The starting design was an 84-residue helical minibinder, and the model could not place it with confidence anywhere on its target, the bacterial transcription elongation factor GreA. All structures and outcomes described here were computed predictions, not measurements.

Target sequence: MSEKNYMTKEKYRELEENLKKMQTKGRREIAQKIGDARSHGDLSENADYDAAKEEQGLFEMKIAKLSQLLSNAEIIDPSDFPDDKVYILSYVKVLNKKVNKEMTFQLVSAAEADFEKNKISVNSPLGRALMGKAIGDEAEMVAPAGTIKYEILDITKP

Starting binder sequence: SEEEEVKRLKDLGVPPEQGDKKMLIKVARAYNRALGYLVKKYASFFKKEYEELKKYADNYEKMSYEELIKLAKKQYRLFFKIIQ

Folding the sequences together gives this model.
Amino acid sequence: MSEKNYMTKEKYRELEENLKKMQTKGRREIAQKIGDARSHGDLSENADYDAAKEEQGLFEMKIAKLSQLLSNAEIIDPSDFPDDKVYILSYVKVLNKKVNKEMTFQLVSAAEADFEKNKISVNSPLGRALMGKAIGDEAEMVAPAGTIKYEILDITKP
Amino acid sequence: SEEEEVKRLKDLGVPPEQGDKKMLIKVARAYNRALGYLVKKYASFFKKEYEELKKYADNYEKMSYEELIKLAKKQYRLFFKIIQ
Repeated sequence: MSEKNYMTKEKYRELEENLKKMQTKGRREIAQKIGDARSHGDLSENADYDAAKEEQGLFEMKIAKLSQLLSNAEIIDPSDFPDDKVYILSYVKVLNKKVNKEMTFQLVSAAEADFEKNKISVNSPLGRALMGKAIGDEAEMVAPAGTIKYEILDITKP
Repeated sequence: SEEEEVKRLKDLGVPPEQGDKKMLIKVARAYNRALGYLVKKYASFFKKEYEELKKYADNYEKMSYEELIKLAKKQYRLFFKIIQ
């Protein structure tokens, strides 16, 4: 059984809208770039055309991945979970004891992980360490560069 | 092996602000090695982007904490583009 992509109904609708925009407006914009590049010169030596075609390929890959994410989606309602434990989609505020800084992460499926937005996969070392913890608990992440201890300060539903 | 290192880094998936500067340098070295391996063997398409990040490899120790964080974000982004 393949792993499900857990998300709220609101998130599902947002991603579905984004996919539709990519399939219509996004494809139209890429087609325009290709057309513009072709009008500027000989296609055999046209770096702008080659770049536009490359961008098209990457864009279509993004469409395929988002479509697959939605096809494997399982909608959950966070109100169904206990307020006092870390669960999927929880926002978890921690004290990172290695650098003595407070940080907040959201636990997400692997497909939605985004370290720039502090969205960590439940399957990552940190995600596994935080899952099921309560406020006041200590979590330990074992990573290639070393071990880091966190204290759970707060848990918030999405 | 490089393949085992790539697998460990794939599973890590955490923001770079988790460790002190010493740990950030270790992570930067690990990603630089893994990216070099991946670009050489599977993803020469990303060679230019990798080379821009590789330029910092002799200077990690001289970089500030904030500069190392910015570097780590770029390394993570490229790594996940390649292995996605």

Each trial made one mutation in the parent, meaning the best design up to that point.

## Trial 1: M23Q

M23Q, in the binder's second helix, ranked lower than the parent. It exchanged a hydrophobic side chain for a polar one of similar length, but neither design had a reliable pose from which to explain the result.

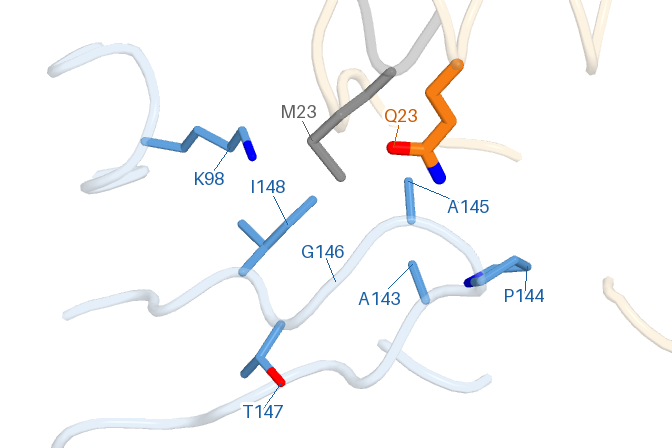
M23Q near target K98, A145 and I148, with the old side chain gray, the new one orange and target residues blue. Each close-up shows one of several predicted models, with close polar atoms joined by dashes; the discussion ignores those that don't recur across predictions.

## Trial 2: E17Q

The loop mutation E17Q scored below the parent. Glutamine kept the shape of glutamate while removing its charge. The binder's placement was still uncertain, so no particular contact could be blamed.

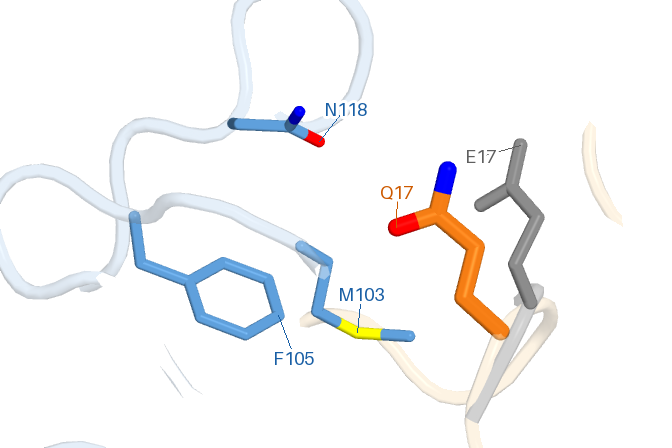
E17Q with target M103, F105 and N118.

## Trial 3: V14L

V14L, in the same loop, ranked higher and became the new parent. The binder now adopted a well-defined pose, with L14 resting against target M141. Leucine reaches farther than valine, and that reach probably helped seat the loop on a hydrophobic part of the target.

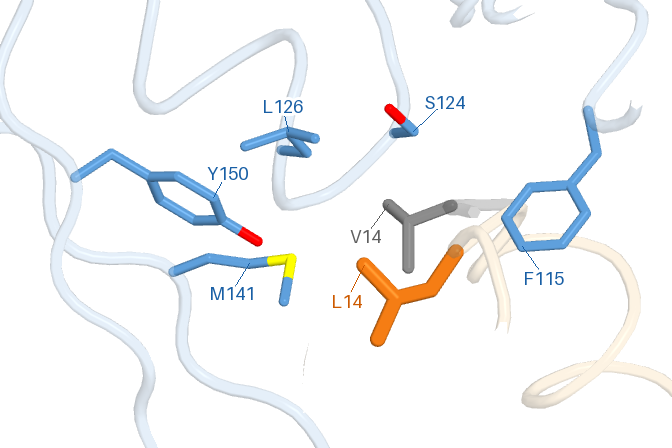
V14L among target F115, L126, M141 and Y150.

## Trial 4: R77H

R77H, in the fourth helix, was expected to hurt binding. The parent's R77 formed a salt bridge with target E116, whereas the variant could not be placed reliably. Histidine is shorter and mostly uncharged at neutral pH, which likely made it a poorer partner for glutamate.

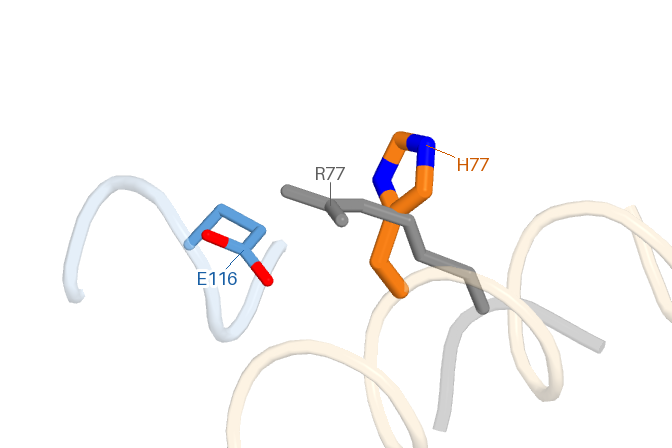
R77H beside target E116.

## Trial 5: Q18V

The loop mutation Q18V ranked about level with the parent and was not kept. Q18 had hydrogen bonded to target N96 and Y150, with a further backbone bond to N96, and lay against M103 and F105. Valine retained that packing and bonded to N96 and Y150 through its backbone.

Elsewhere, binder L14 met target I120, binder D20 formed a salt bridge with target K98, and binder I83 gained a backbone hydrogen bond to target K65. Binder M23, however, left target K98 and G146. These gains and losses may have cancelled out.

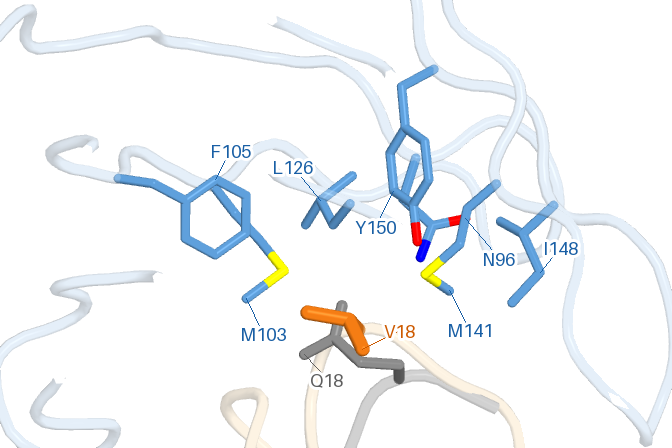
Q18V with target N96, M103, F105 and Y150.

## Trial 6: F45R

F45R, in a later loop, made little difference to the ranking, and the parent stayed. F45 only grazed target E54, and arginine found no lasting partner. An opposite charge nearby was evidently not enough to produce a salt bridge.

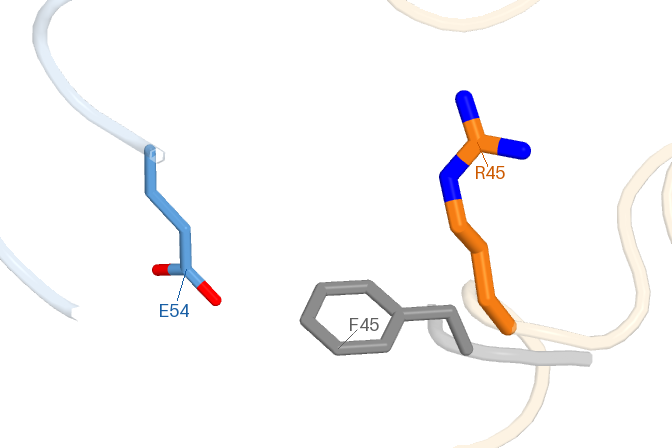
F45R near target E54.

## Trial 7: Y76I

By the model, Y76I in the fourth helix made the design less likely to bind. Y76 had leaned on target F115, and with isoleucine the pose became uncertain. A shorter, branched side chain probably could not reproduce the fit between two aromatic residues.

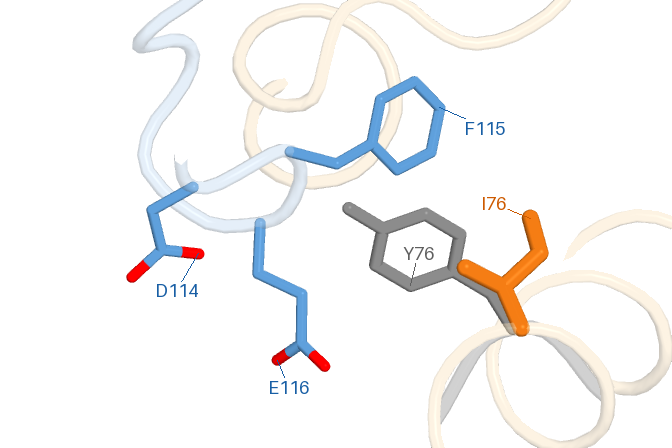
Y76I, with the variant laid onto the parent's pose, near target D114, F115 and E116.

## Trial 8: E17D

E17D scored above the parent and was carried forward alongside V14L. Glutamate had brushed target N96, V99, K101 and M103, while aspartate brushed only V99 and M103. Such faint contacts did not explain the gain. Together with E17Q, tested on an earlier parent, the result suggested that a short, acidic side chain suited this loop position.

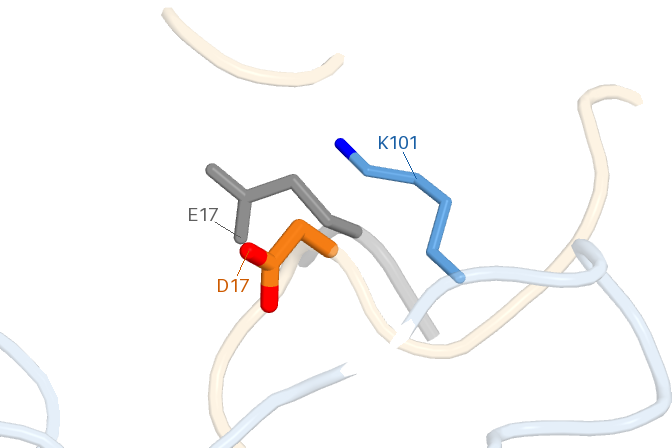
E17D beside target K101.

## Trial 9: K73Y

K73Y, in the fourth helix, ranked far lower than the parent. K73 had packed against target F115, presumably through its flexible hydrocarbon stem, and the variant had no dependable pose. A rigid ring may have crowded that site, although the lost charge could also have mattered.

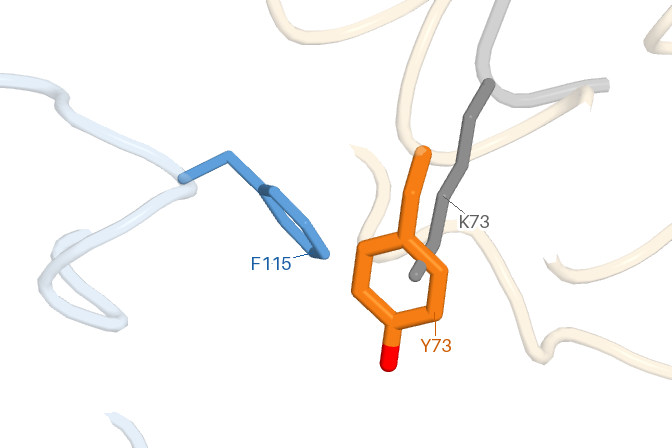
K73Y beside target F115.

## Trial 10: R77H

Tried again on the parent that now carried D17, R77H once more scored below it. This time the pose held, and the salt bridge to target E116 gave way to a hydrogen bond. The two trials together suggested that a polar contact alone could not replace arginine's charge and reach.

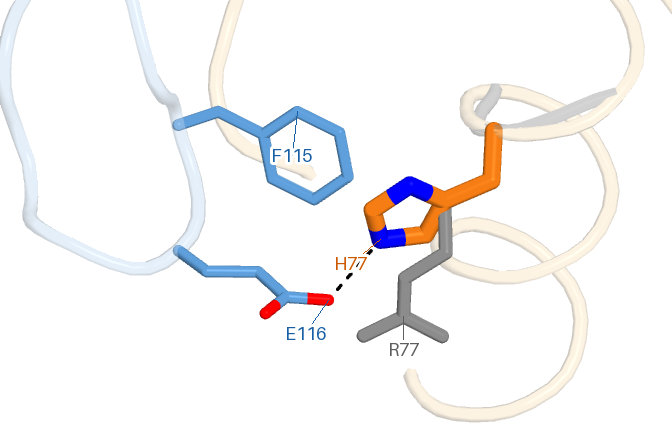
R77H, with the parent laid onto the new pose, near target F115 and E116.

## Trial 11: K26R

K26R, in the second helix, scored about the same as the parent and was not adopted. Both side chains lay against target A145, and arginine added a hydrogen bond to its backbone. Such a bond competes with water, which may be why it brought no clear benefit. Binder M23 also lost its contact with target K98.

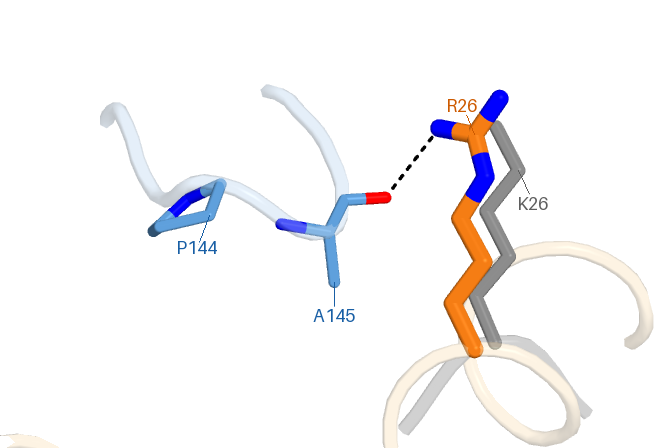
K26R with target P144 and A145.

## Trial 12: Y76F

Y76F ranked lower than the parent. Phenylalanine still packed against target F115, so the contacts did not account for the drop. Both replacements tried here lacked tyrosine's hydroxyl, hinting that this group mattered even without an evident partner.

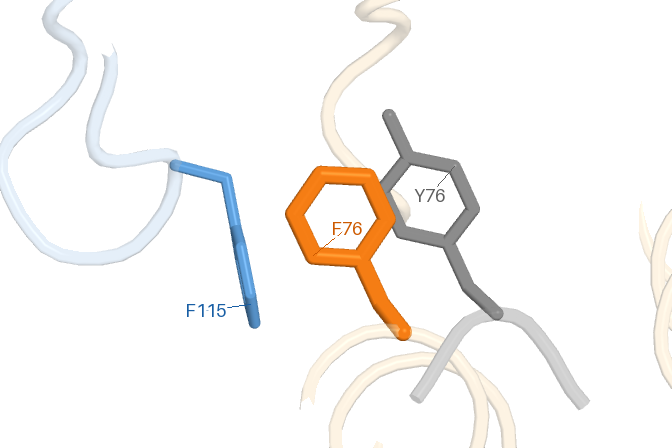
Y76F beside target F115.

## Trial 13: M23L

M23L was expected to hurt binding greatly. In the parent, M23 nestled among target K98, A145, G146 and I148, but with leucine the model lost confidence in the pose. Since polar glutamine had also fared worse in the starting design, this site appeared to favor a side chain that was both hydrophobic and unbranched.

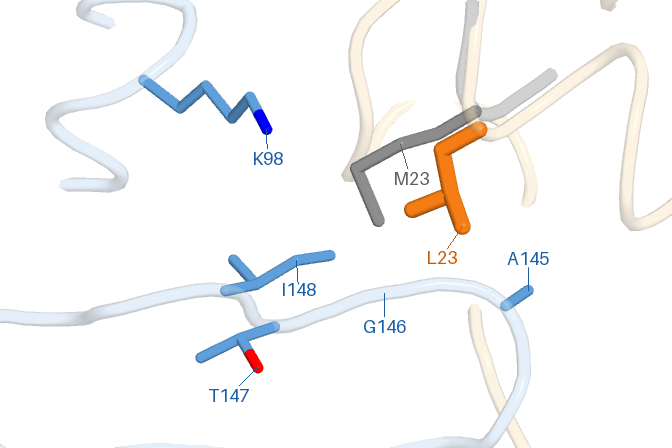
M23L among target K98, A145, G146, T147 and I148.

## Trial 14: L12A

L12A, in the first helix, scored below the parent. Leucine had rested on target P125, whereas alanine only skimmed S124 and P125. Binder L14 also lost contact with target L126, so trimming one side chain seemed to loosen the neighboring hydrophobic packing too.

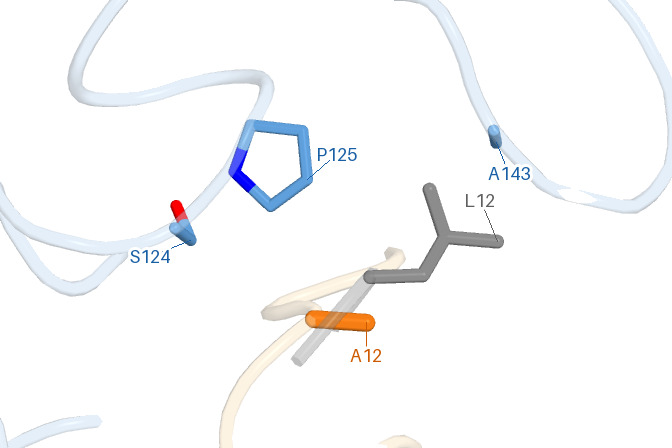
L12A with target S124, P125 and A143.

## Trial 15: D20E

The loop mutation D20E left the design far less likely to bind, by the model. D20 had sat against target K98, and the variant had no settled placement. The charge was unchanged, so the extra methylene probably disturbed the local fit or the shape of the loop.

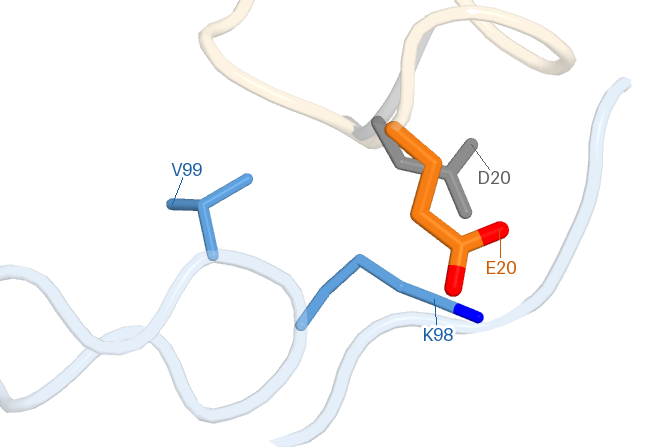
D20E, with the variant laid onto the parent's pose, near target K98 and V99.

## Trial 16: Q18T

Q18T ranked far lower than the parent. Glutamine had combined hydrogen bonds to target N96 and Y150 with packing against M103 and F105, while threonine gave no trustworthy pose. Shortening alone was an unlikely cause, because similarly sized valine had been tolerated. A hydroxyl may have suited the hydrophobic neighbors poorly.

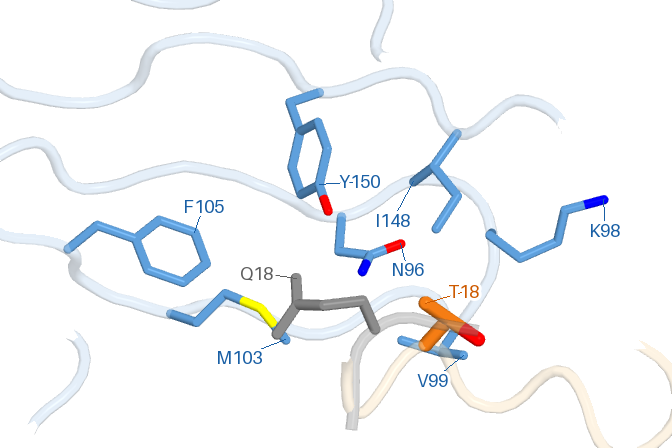
Q18T, with the variant laid onto the parent's pose, near target N96, M103, F105 and Y150.

## Trial 17: Q18I

Q18I also scored far below the parent. Glutamine's network of contacts again gave way to an uncertain pose. Perhaps valine's alternative fit tolerated neither the bulk of isoleucine nor the polarity of threonine. Valine had been tested before E17D, however, so the comparison was imperfect.

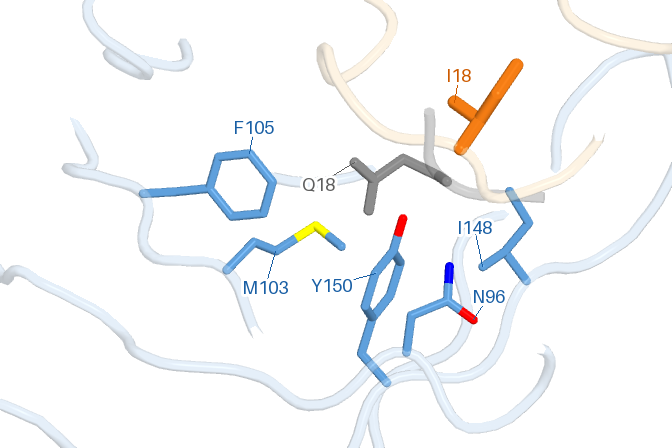
Q18I among target N96, M103, F105, I148 and Y150.

## Trial 18: G19Y

The loop mutation G19Y ranked far higher than the parent and was kept. Glycine had made only glancing contact with target K98, V99 and I148, whereas tyrosine packed against I148. Its ring probably covered hydrophobic surface that glycine had left open, outweighing the loss of contact between binder P15 and target I120.

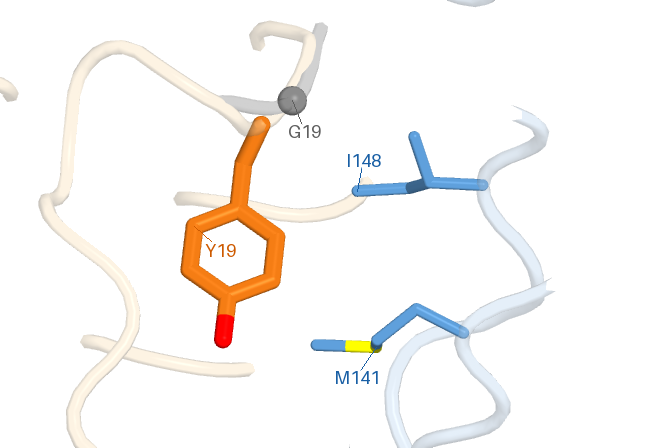
G19Y, with the parent laid onto the new pose, near target M141 and I148.

## The final design and its interface

The best design carried V14L, E17D and G19Y, all in the loop between the first two helices. It ranked far higher than the start, and its interface was predicted with confidence.

Final binder sequence: SEEEEVKRLKDLGLPPDQYDKKMLIKVARAYNRALGYLVKKYASFFKKEYEELKKYADNYEKMSYEELIKLAKKQYRLFFKIIQ

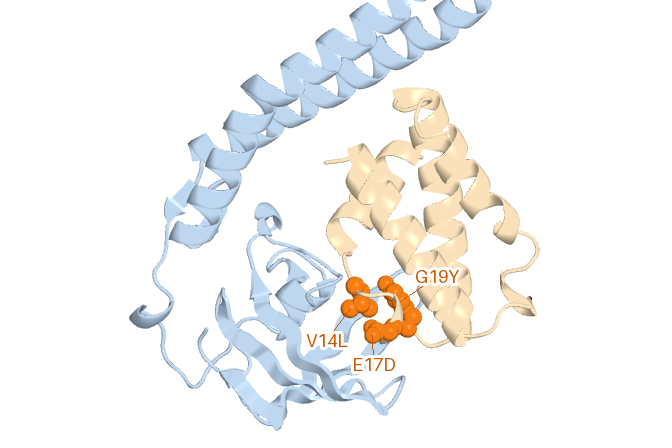
The final complex, with the target pale blue, the binder pale orange and the side chains of L14, D17 and Y19 as orange spheres.

The predictions favored a binder that fitted closely over the target's hydrophobic side chains. Leucines at binder positions 12 and 14 covered target P125, L126 and M141, tyrosine at 19 covered I148, and a flexible methionine at 23 lay along target A145 to I148. Glutamine at 18 supplied both packing and hydrogen bonds, although valine matched it in one parent. Aspartate was preferred to glutamate at 17 and 20, which in the final model formed a salt bridge with target K101 and packed against target K98, respectively.

On the fourth helix, the predictions favored lysine at 73 and tyrosine at 76 against target F115, with arginine at 77 pairing with target E116. Introducing arginine at binder position 26 or 45 offered no clear advantage. The changes to avoid, by the model, were shrinking binder L12, replacing M23 with leucine or glutamine, putting threonine or isoleucine at 18, lengthening D20, neutralizing position 17, and disturbing the side chains gathered around target F115 and E116.